# Shaping a nanobody against a Roseburia glycosyltransferase

Our target is a family 2 glycosyltransferase from Roseburia, possibly just one domain of the protein. The site combines a helix, a neighboring loop and a strand, with both hydrophobic and charged side chains on offer.

Here is the target: MSEKVSVIVSVHNVAPFVAKCIESIGNQEYQNLEIILIDDGSTDNSGEICDVFAKKDNRIRVIHKRNAGVSAARNTGIEACTRDDICFVDGDDYVIPDYVRKLFLLQ

And here is the starting nanobody: EVQLVESGGGLVQAGGSLGLSCSASGLVSSILLIGWYRQAPGKQREFVARIARSGKTRYADTVKGRFTISRDNAKNTVYLQMNSLKPEDTAVYYCSSISSSGRTYWGQGTLVTVSS

In silico complex, binder last:
């Protein structure tokens, strides 16, 4: 069975950073991804930026919710994900190109 | 913060059944997701089954219909009932959890051997 991955991104008021975050995930060497962006009640343009990326990449889905903090946002992502493996990325961070592949090597 | 201890592994003949347990301790209220992975010799670790805080479950295609994950919240224990076992189910089975902090915790593993 090929491994299938859900990447859950918590997003709250990170407009200066979130485009780079989403691009780094979309450009992973491992491409079989479900990407779930959880907009945790952003009041800046973060949510709109997420929506723009979802239109460009059919692996991306955005969930807009009322702000309740990163733990609640992560739980929302867990409940929505459909893939075998799950990893989290914060919306103000970015990941190296082999990040997802390395996560599934034996620890 | 979170400790996970597996039990119930052993030797079983093909077609048989075996139940695994995963006992969680420490900051158990932080657990968002808990489940099972397995690793056969010379292979990468693969997902088996998981159960979310809501009780929603997911199974790998290779075990669906044969394995059942369940939880006893009073005992902080997750169970994996494995039925119709095949030699290819032979692996070390690991309990794993994801906390509200985003951190992943692993147990030490329990060996399941399915003989033909």
């Amino acid at each position: 069975m090929s491994e299938k991955v859900s990447v859950i991104v918590s997003v709250h008021n990170v407009a200066p950073f979130v485009a780079k975050c989403i691009e780094s995930i979309g450009n992973q060497e491992y491409q079989n991804l479900e990407i779930i962006l959880i907009d945790d009640g952003s009041t800046d343009n973060s949510g709109e930026i997420c929506d723009v990326f979802a239109k460009k990449d059919n692996r991306i889905r955005v969930i807009h919710k009322r702000n309740a903090g990163v733990s609640a946002a992560r739980n929302t992502g867990i409940e929505a994900c459909t893939r075998d493996d799950i990893c989290f990325v914060d919306g103000d961070d970015y990941v190296i190109p082999d990040y997802v592949r390395k996560l599934f090597l034996l620890q | 913060e979170v400790q996970l201890v597996e039990s119930g592994g052993g030797l079983v003949q093909a077609g048989g059944s075996l139940g695994l347990s995963c006992s969680a301790s420490g900051l158990v209220s932080s657990i968002l997701l808990i489940g099972w992975y397995r690793q056969a010799p010379g292979k990468q670790r693969e997902f088996v089954a998981r159960i979310a805080r809501s009780g929603k479950t997911r199974y790998a295609d290779t075990v669906k219909g044969r394995f059942t994950i369940s939880r006893d919240n009073a005992k902080n224990t997750v169970y994996l009932q494995m039925n119709s076992l095949k030699p290819e189910d032979t692996a070390v089975y690991y309990c794993s959890s994801i906390s509200s902090s985003g951190r992943t915790y692993w147990g030490q593993g329990t060996l399941v051997t399915v003989s033909s």

Every structure and binding effect we discuss is computed rather than measured. Residues are numbered sequentially along each chain, without an antibody numbering scheme. All mutations are in the nanobody, and each candidate is compared with the parent sequence, the best design so far.

## 1. Gly102Glu

We begin in CDR3, where Gly102 only grazes the target's Arg74 and Phe88. With glutamate there, predicted affinity is much lower. No reliable complex emerges, perhaps because a long side chain lacks room.

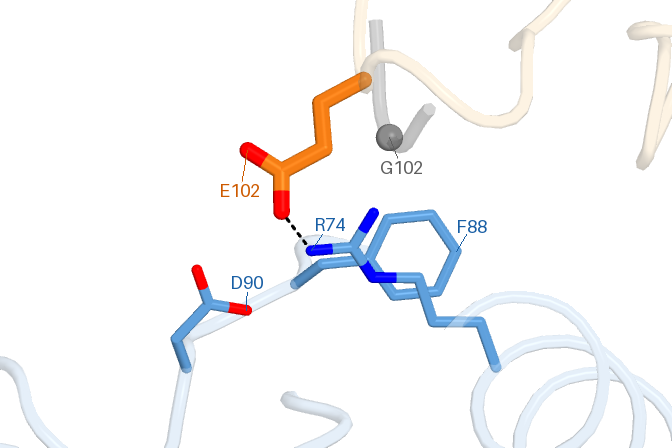
Gly102Glu near target Arg74, Phe88 and Asp90, with the old side chain gray, the new one orange and target residues blue. These views use one predicted model apiece and draw its polar contacts as dashes; a bond that most other predictions lack is treated as absent in the text.

## 2. Arg58Ile

In CDR2, Arg58 hydrogen-bonds to the backbone of target Thr82, rests against Arg83 and forms a salt bridge with Asp84. The isoleucine candidate is expected to be a far weaker binder. Its placement is uncertain, but a hydrocarbon side chain can supply neither polar interaction.

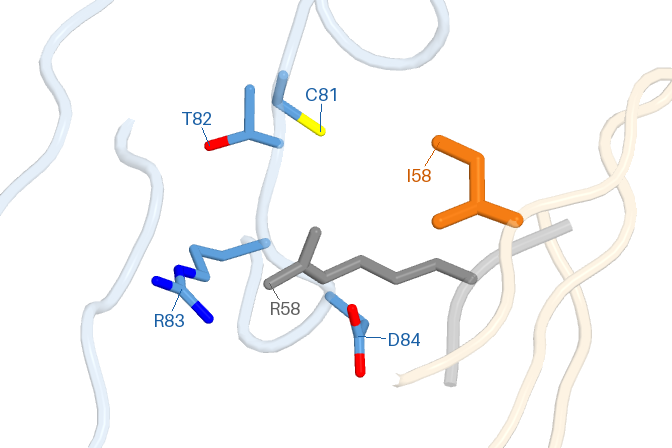
Arg58Ile beside target Thr82, Arg83 and Asp84.

## 3. Gly102Gln

Back at Gly102, which brushes target Arg74 and Phe88, we try uncharged glutamine. Predicted affinity falls steeply, again without a dependable binding mode. Glutamate's charge therefore seems not to be the whole problem, and size is the likelier culprit.

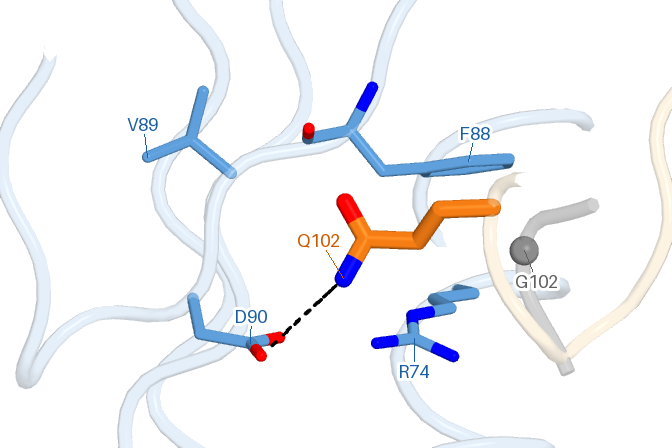
Gly102Gln near target Arg74, Phe88 and Asp90.

## 4. Arg58Ser

Now a small polar residue replaces the arginine that grips target Thr82, Arg83 and Asp84. We expect a much weaker binder. The complex cannot be modelled with confidence; presumably serine lacks the reach and charge this loop calls for.

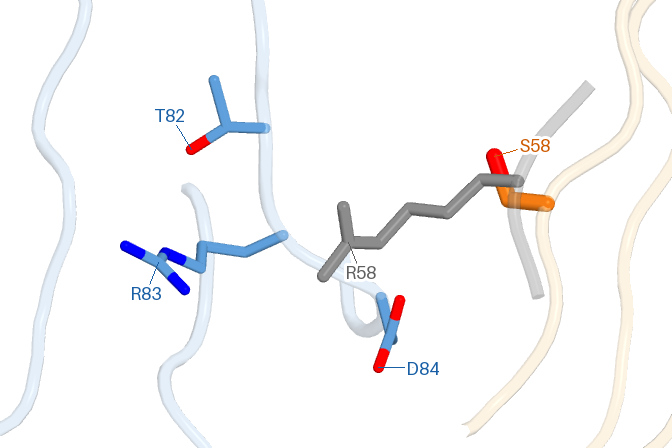
Arg58Ser facing target Thr82, Arg83 and Asp84.

## 5. Ile98Met

Ile98, in CDR3, lies against Ile86 and Phe88 on the target's strand. Methionine gives higher predicted affinity, and this becomes the parent sequence. The partners are unchanged, so a flexible, unbranched chain may simply settle onto them more comfortably.

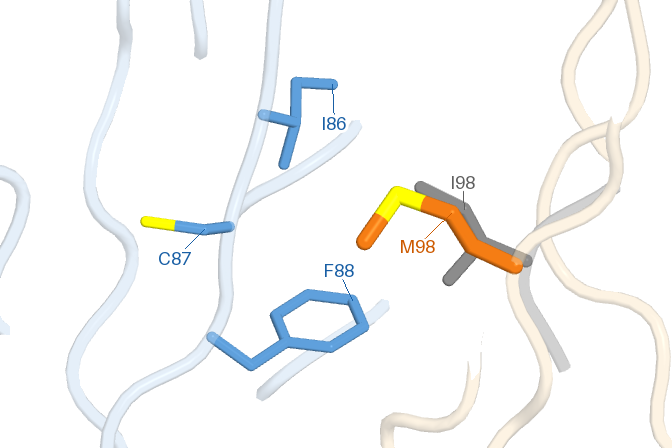
Ile98Met against target Ile86 and Phe88.

## 6. Ser101Ile

Ser101 of CDR3 uses its backbone to hydrogen-bond with target Arg74. This candidate is expected to be a weaker binder. Isoleucine keeps that bond and adds nothing, so the contacts leave the loss unexplained.

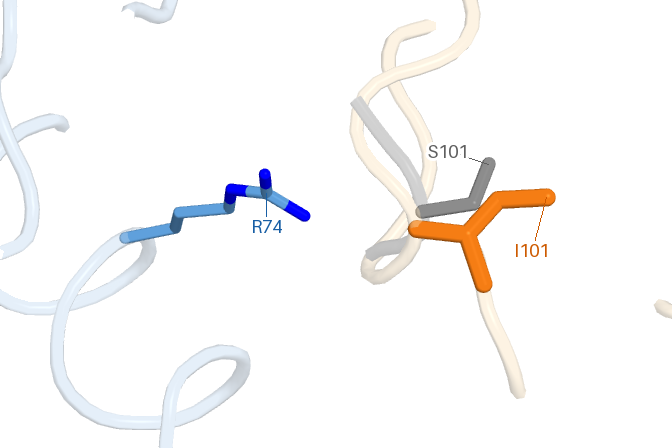
Ser101Ile beside target Arg74.

## 7. Leu32Ile

In CDR1, Leu32 nestles against Arg74 and Ile78 of the target's helix. Swapping it for its isomer sharply lowers predicted affinity. We get no trustworthy structure, which suggests that shape matters: isoleucine is similarly hydrophobic, but branches closer to the backbone.

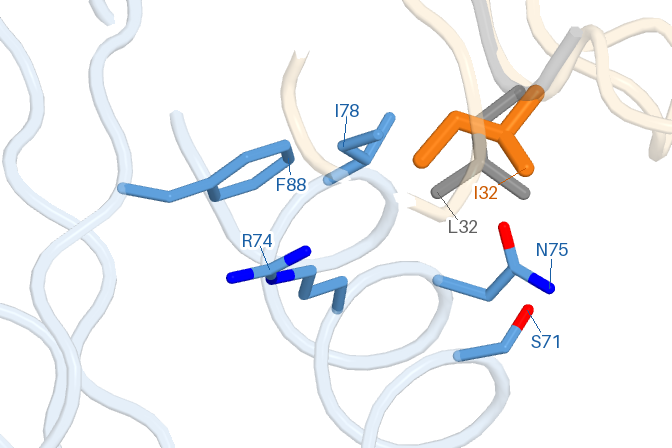
Leu32Ile near target Arg74, Asn75 and Ile78.

## 8. Ala52Leu/Met98Lys

Ala52, in CDR2, scarcely reaches target Ile78 and Glu79, while Met98 sits on Ile86 and Phe88. The double mutant is expected to be a stronger binder, and both mutations enter the parent sequence.

Leu52 now presses against Ile78 and Glu79. Lys98 keeps contact with Ile86 and adds a hydrogen bond to its backbone, as suits a long carbon chain with a polar tip. Either could help, and we cannot divide the credit.

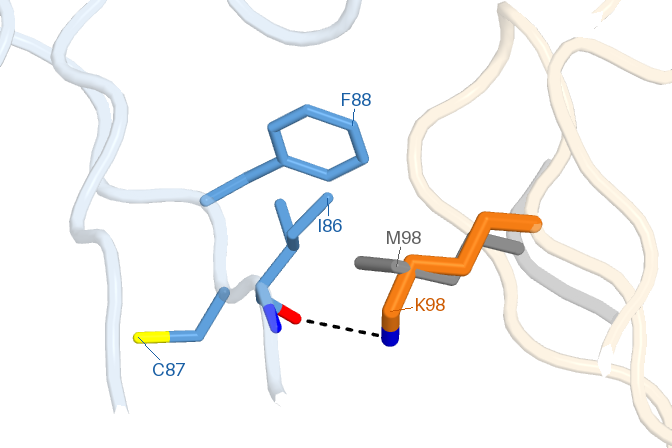
Met98Lys, one of the two mutations, beside target Ile86 and Phe88.

## 9. Leu52Val

Next we shorten Leu52, which leans on target Ile78 and Glu79. Predicted affinity is higher, so valine joins Lys98 in the parent sequence. It keeps both contacts, and the backbone of the nanobody's Arg53 gains a hydrogen bond to Glu79. The smaller side chain may let CDR2 sit closer to the helix.

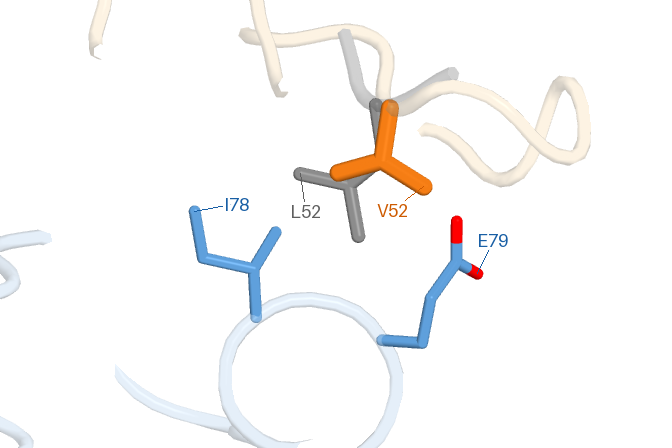
Leu52Val against target Ile78 and Glu79.

## 10. Leu32Phe/Arg50Leu

Leu32 contacts target Arg74, Asn75 and Ile78, and Arg50 of CDR2 hydrogen-bonds to the backbone of Arg83 and Asp84. Changing both yields what is expected to be a far weaker binder. No convincing arrangement is found. The ring may crowd the helix, and leucine's side chain cannot hydrogen-bond, but either or both could be responsible.

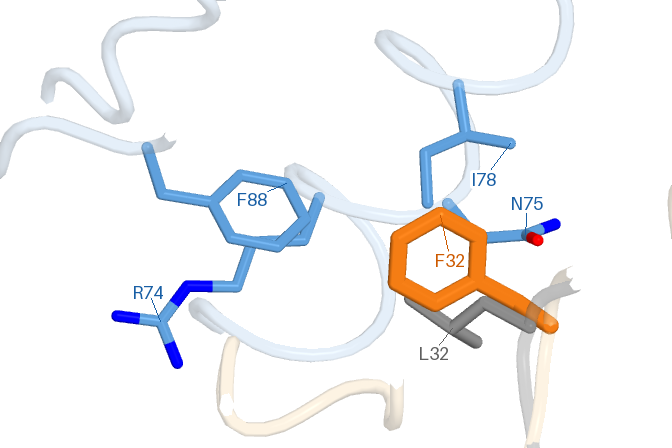
Leu32Phe near target Arg74, Asn75 and Ile78, with the variant laid onto the earlier design's pose.

## 11. Arg50Asn/Arg53His

Here we replace two CDR2 arginines: Arg50, which bonds to the backbone of target Arg83 and Asp84, and Arg53, whose own backbone bonds to Glu79. Predicted affinity is far lower, and the binding geometry is unresolved. Asparagine may be too short, though losing positive charge near an acidic surface could matter at either position.

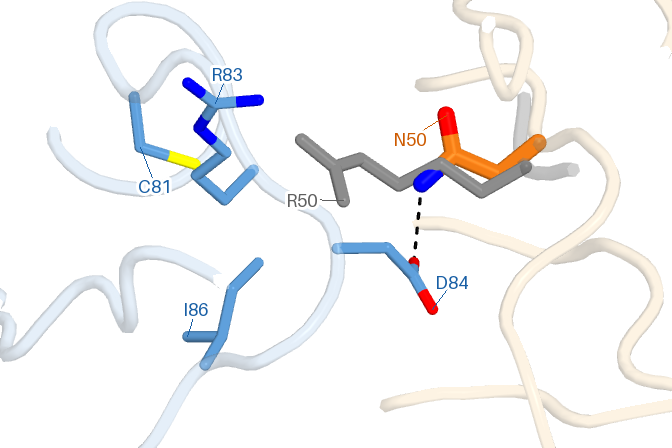
Arg50Asn near target Arg83, Asp84 and Ile86.

## 12. Arg58Lys

We return to Arg58, which lies along target Thr82, Arg83 and Asp84, with its hydrogen bond and salt bridge. Lysine leaves predicted affinity about the same, and the parent sequence keeps arginine. All those interactions survive. Set beside isoleucine and serine, this suggests that a long, positively charged side chain is what counts.

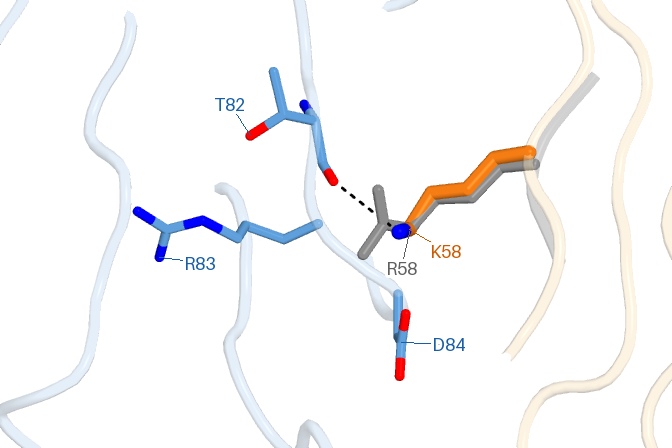
Arg58Lys alongside target Thr82, Arg83 and Asp84.

## 13. Ser100His

Ser100, in CDR3, touches target Ser71 and makes a backbone hydrogen bond to Arg74. With histidine, we expect a much weaker binder. Both contacts remain and a hydrogen bond to Ser71 appears, but the bond between nanobody Arg53 and target Glu79 disappears. The ring may shift the whole nanobody, so a local gain can mislead.

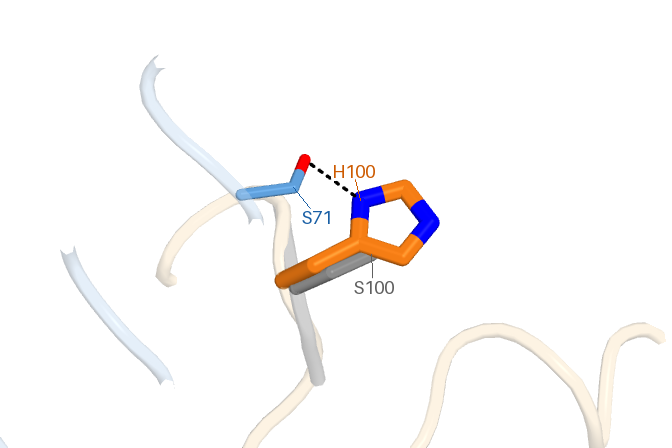
Ser100His next to target Ser71.

## 14. Gly102Ala

This time Gly102, at the fringe of target Arg74 and Phe88, receives just a methyl group. Predicted affinity is essentially unchanged, and glycine stays. Alanine makes fuller contact with both residues, while nanobody Ser101 loses its backbone bond to Arg74. These effects may cancel, and there seems to be room only for something small.

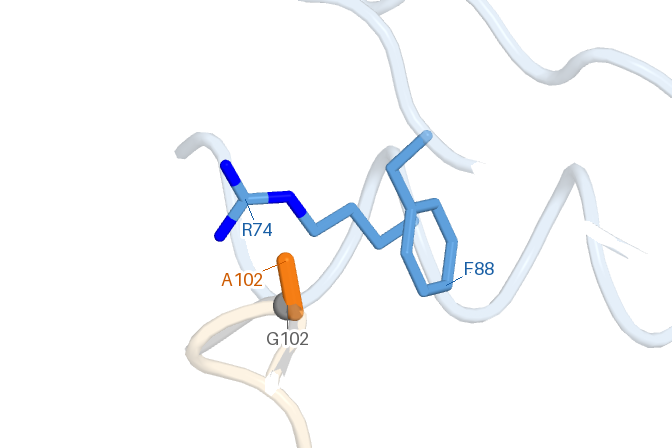
Gly102Ala against target Arg74 and Phe88.

## 15. Val52Asn

Val52 rests on target Ile78 and Glu79, and asparagine offers a polar group of similar size. The result is a large drop in predicted affinity. We have no credible complex to inspect, but an amide is probably a poor partner for hydrophobic Ile78.

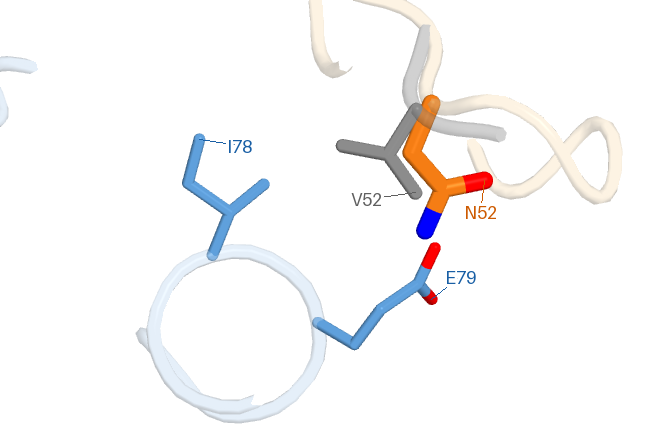
Val52Asn near target Ile78 and Glu79, with the variant laid onto the earlier design's pose.

## 16. Leu33Ile

Leu33, in CDR1, also sits against target Ile78. For the isoleucine version, predicted affinity is lower. The Ile78 contact persists, and framework Tyr37 gains packing against target Asp85, so the contacts offer no clear explanation.

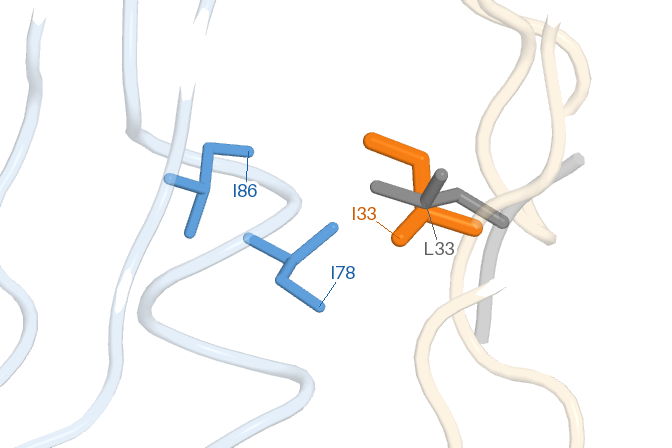
Leu33Ile near target Ile78 and Ile86.

## What this target wants

The best design overall is candidate 9, carrying Ala52Val/Ile98Lys relative to the start. Its interface is modelled with confidence, and it is expected to be a far stronger binder than the starting nanobody.

Here is its sequence: EVQLVESGGGLVQAGGSLGLSCSASGLVSSILLIGWYRQAPGKQREFVARIVRSGKTRYADTVKGRFTISRDNAKNTVYLQMNSLKPEDTAVYYCSSKSSSGRTYWGQGTLVTVSS

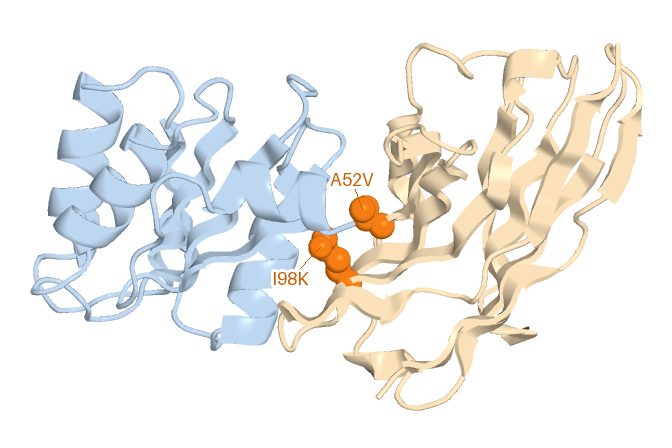
The final complex, with the target pale blue, the nanobody pale orange and the side chains that differ from the start as orange spheres.

Along the target's helix, the predictions favor well-fitted hydrophobic side chains around Ile78: leucine at nanobody positions 32 and 33, and valine at 52. On the strand, they favor a long, flexible residue at 98, where the final lysine touches Ile86 and Phe88 and bonds to the Ile86 backbone.

At the target's loop from Thr82 to Asp84, they favor reach and positive charge, with arginine or lysine at 58. Arg50 also looks worth keeping, although it is never mutated alone. Nanobody Arg53, Ser54 and Lys56 hydrogen-bond to target Glu79, and framework Tyr37 and Phe47 meet Asp85 and Asp84.

Near target Arg74, small residues fare best: serine at 100 and 101, and glycine or alanine at 102. The predictions argue against bulk in that stretch, isoleucine at 32 or 33, asparagine at 52, and short, uncharged side chains at 58.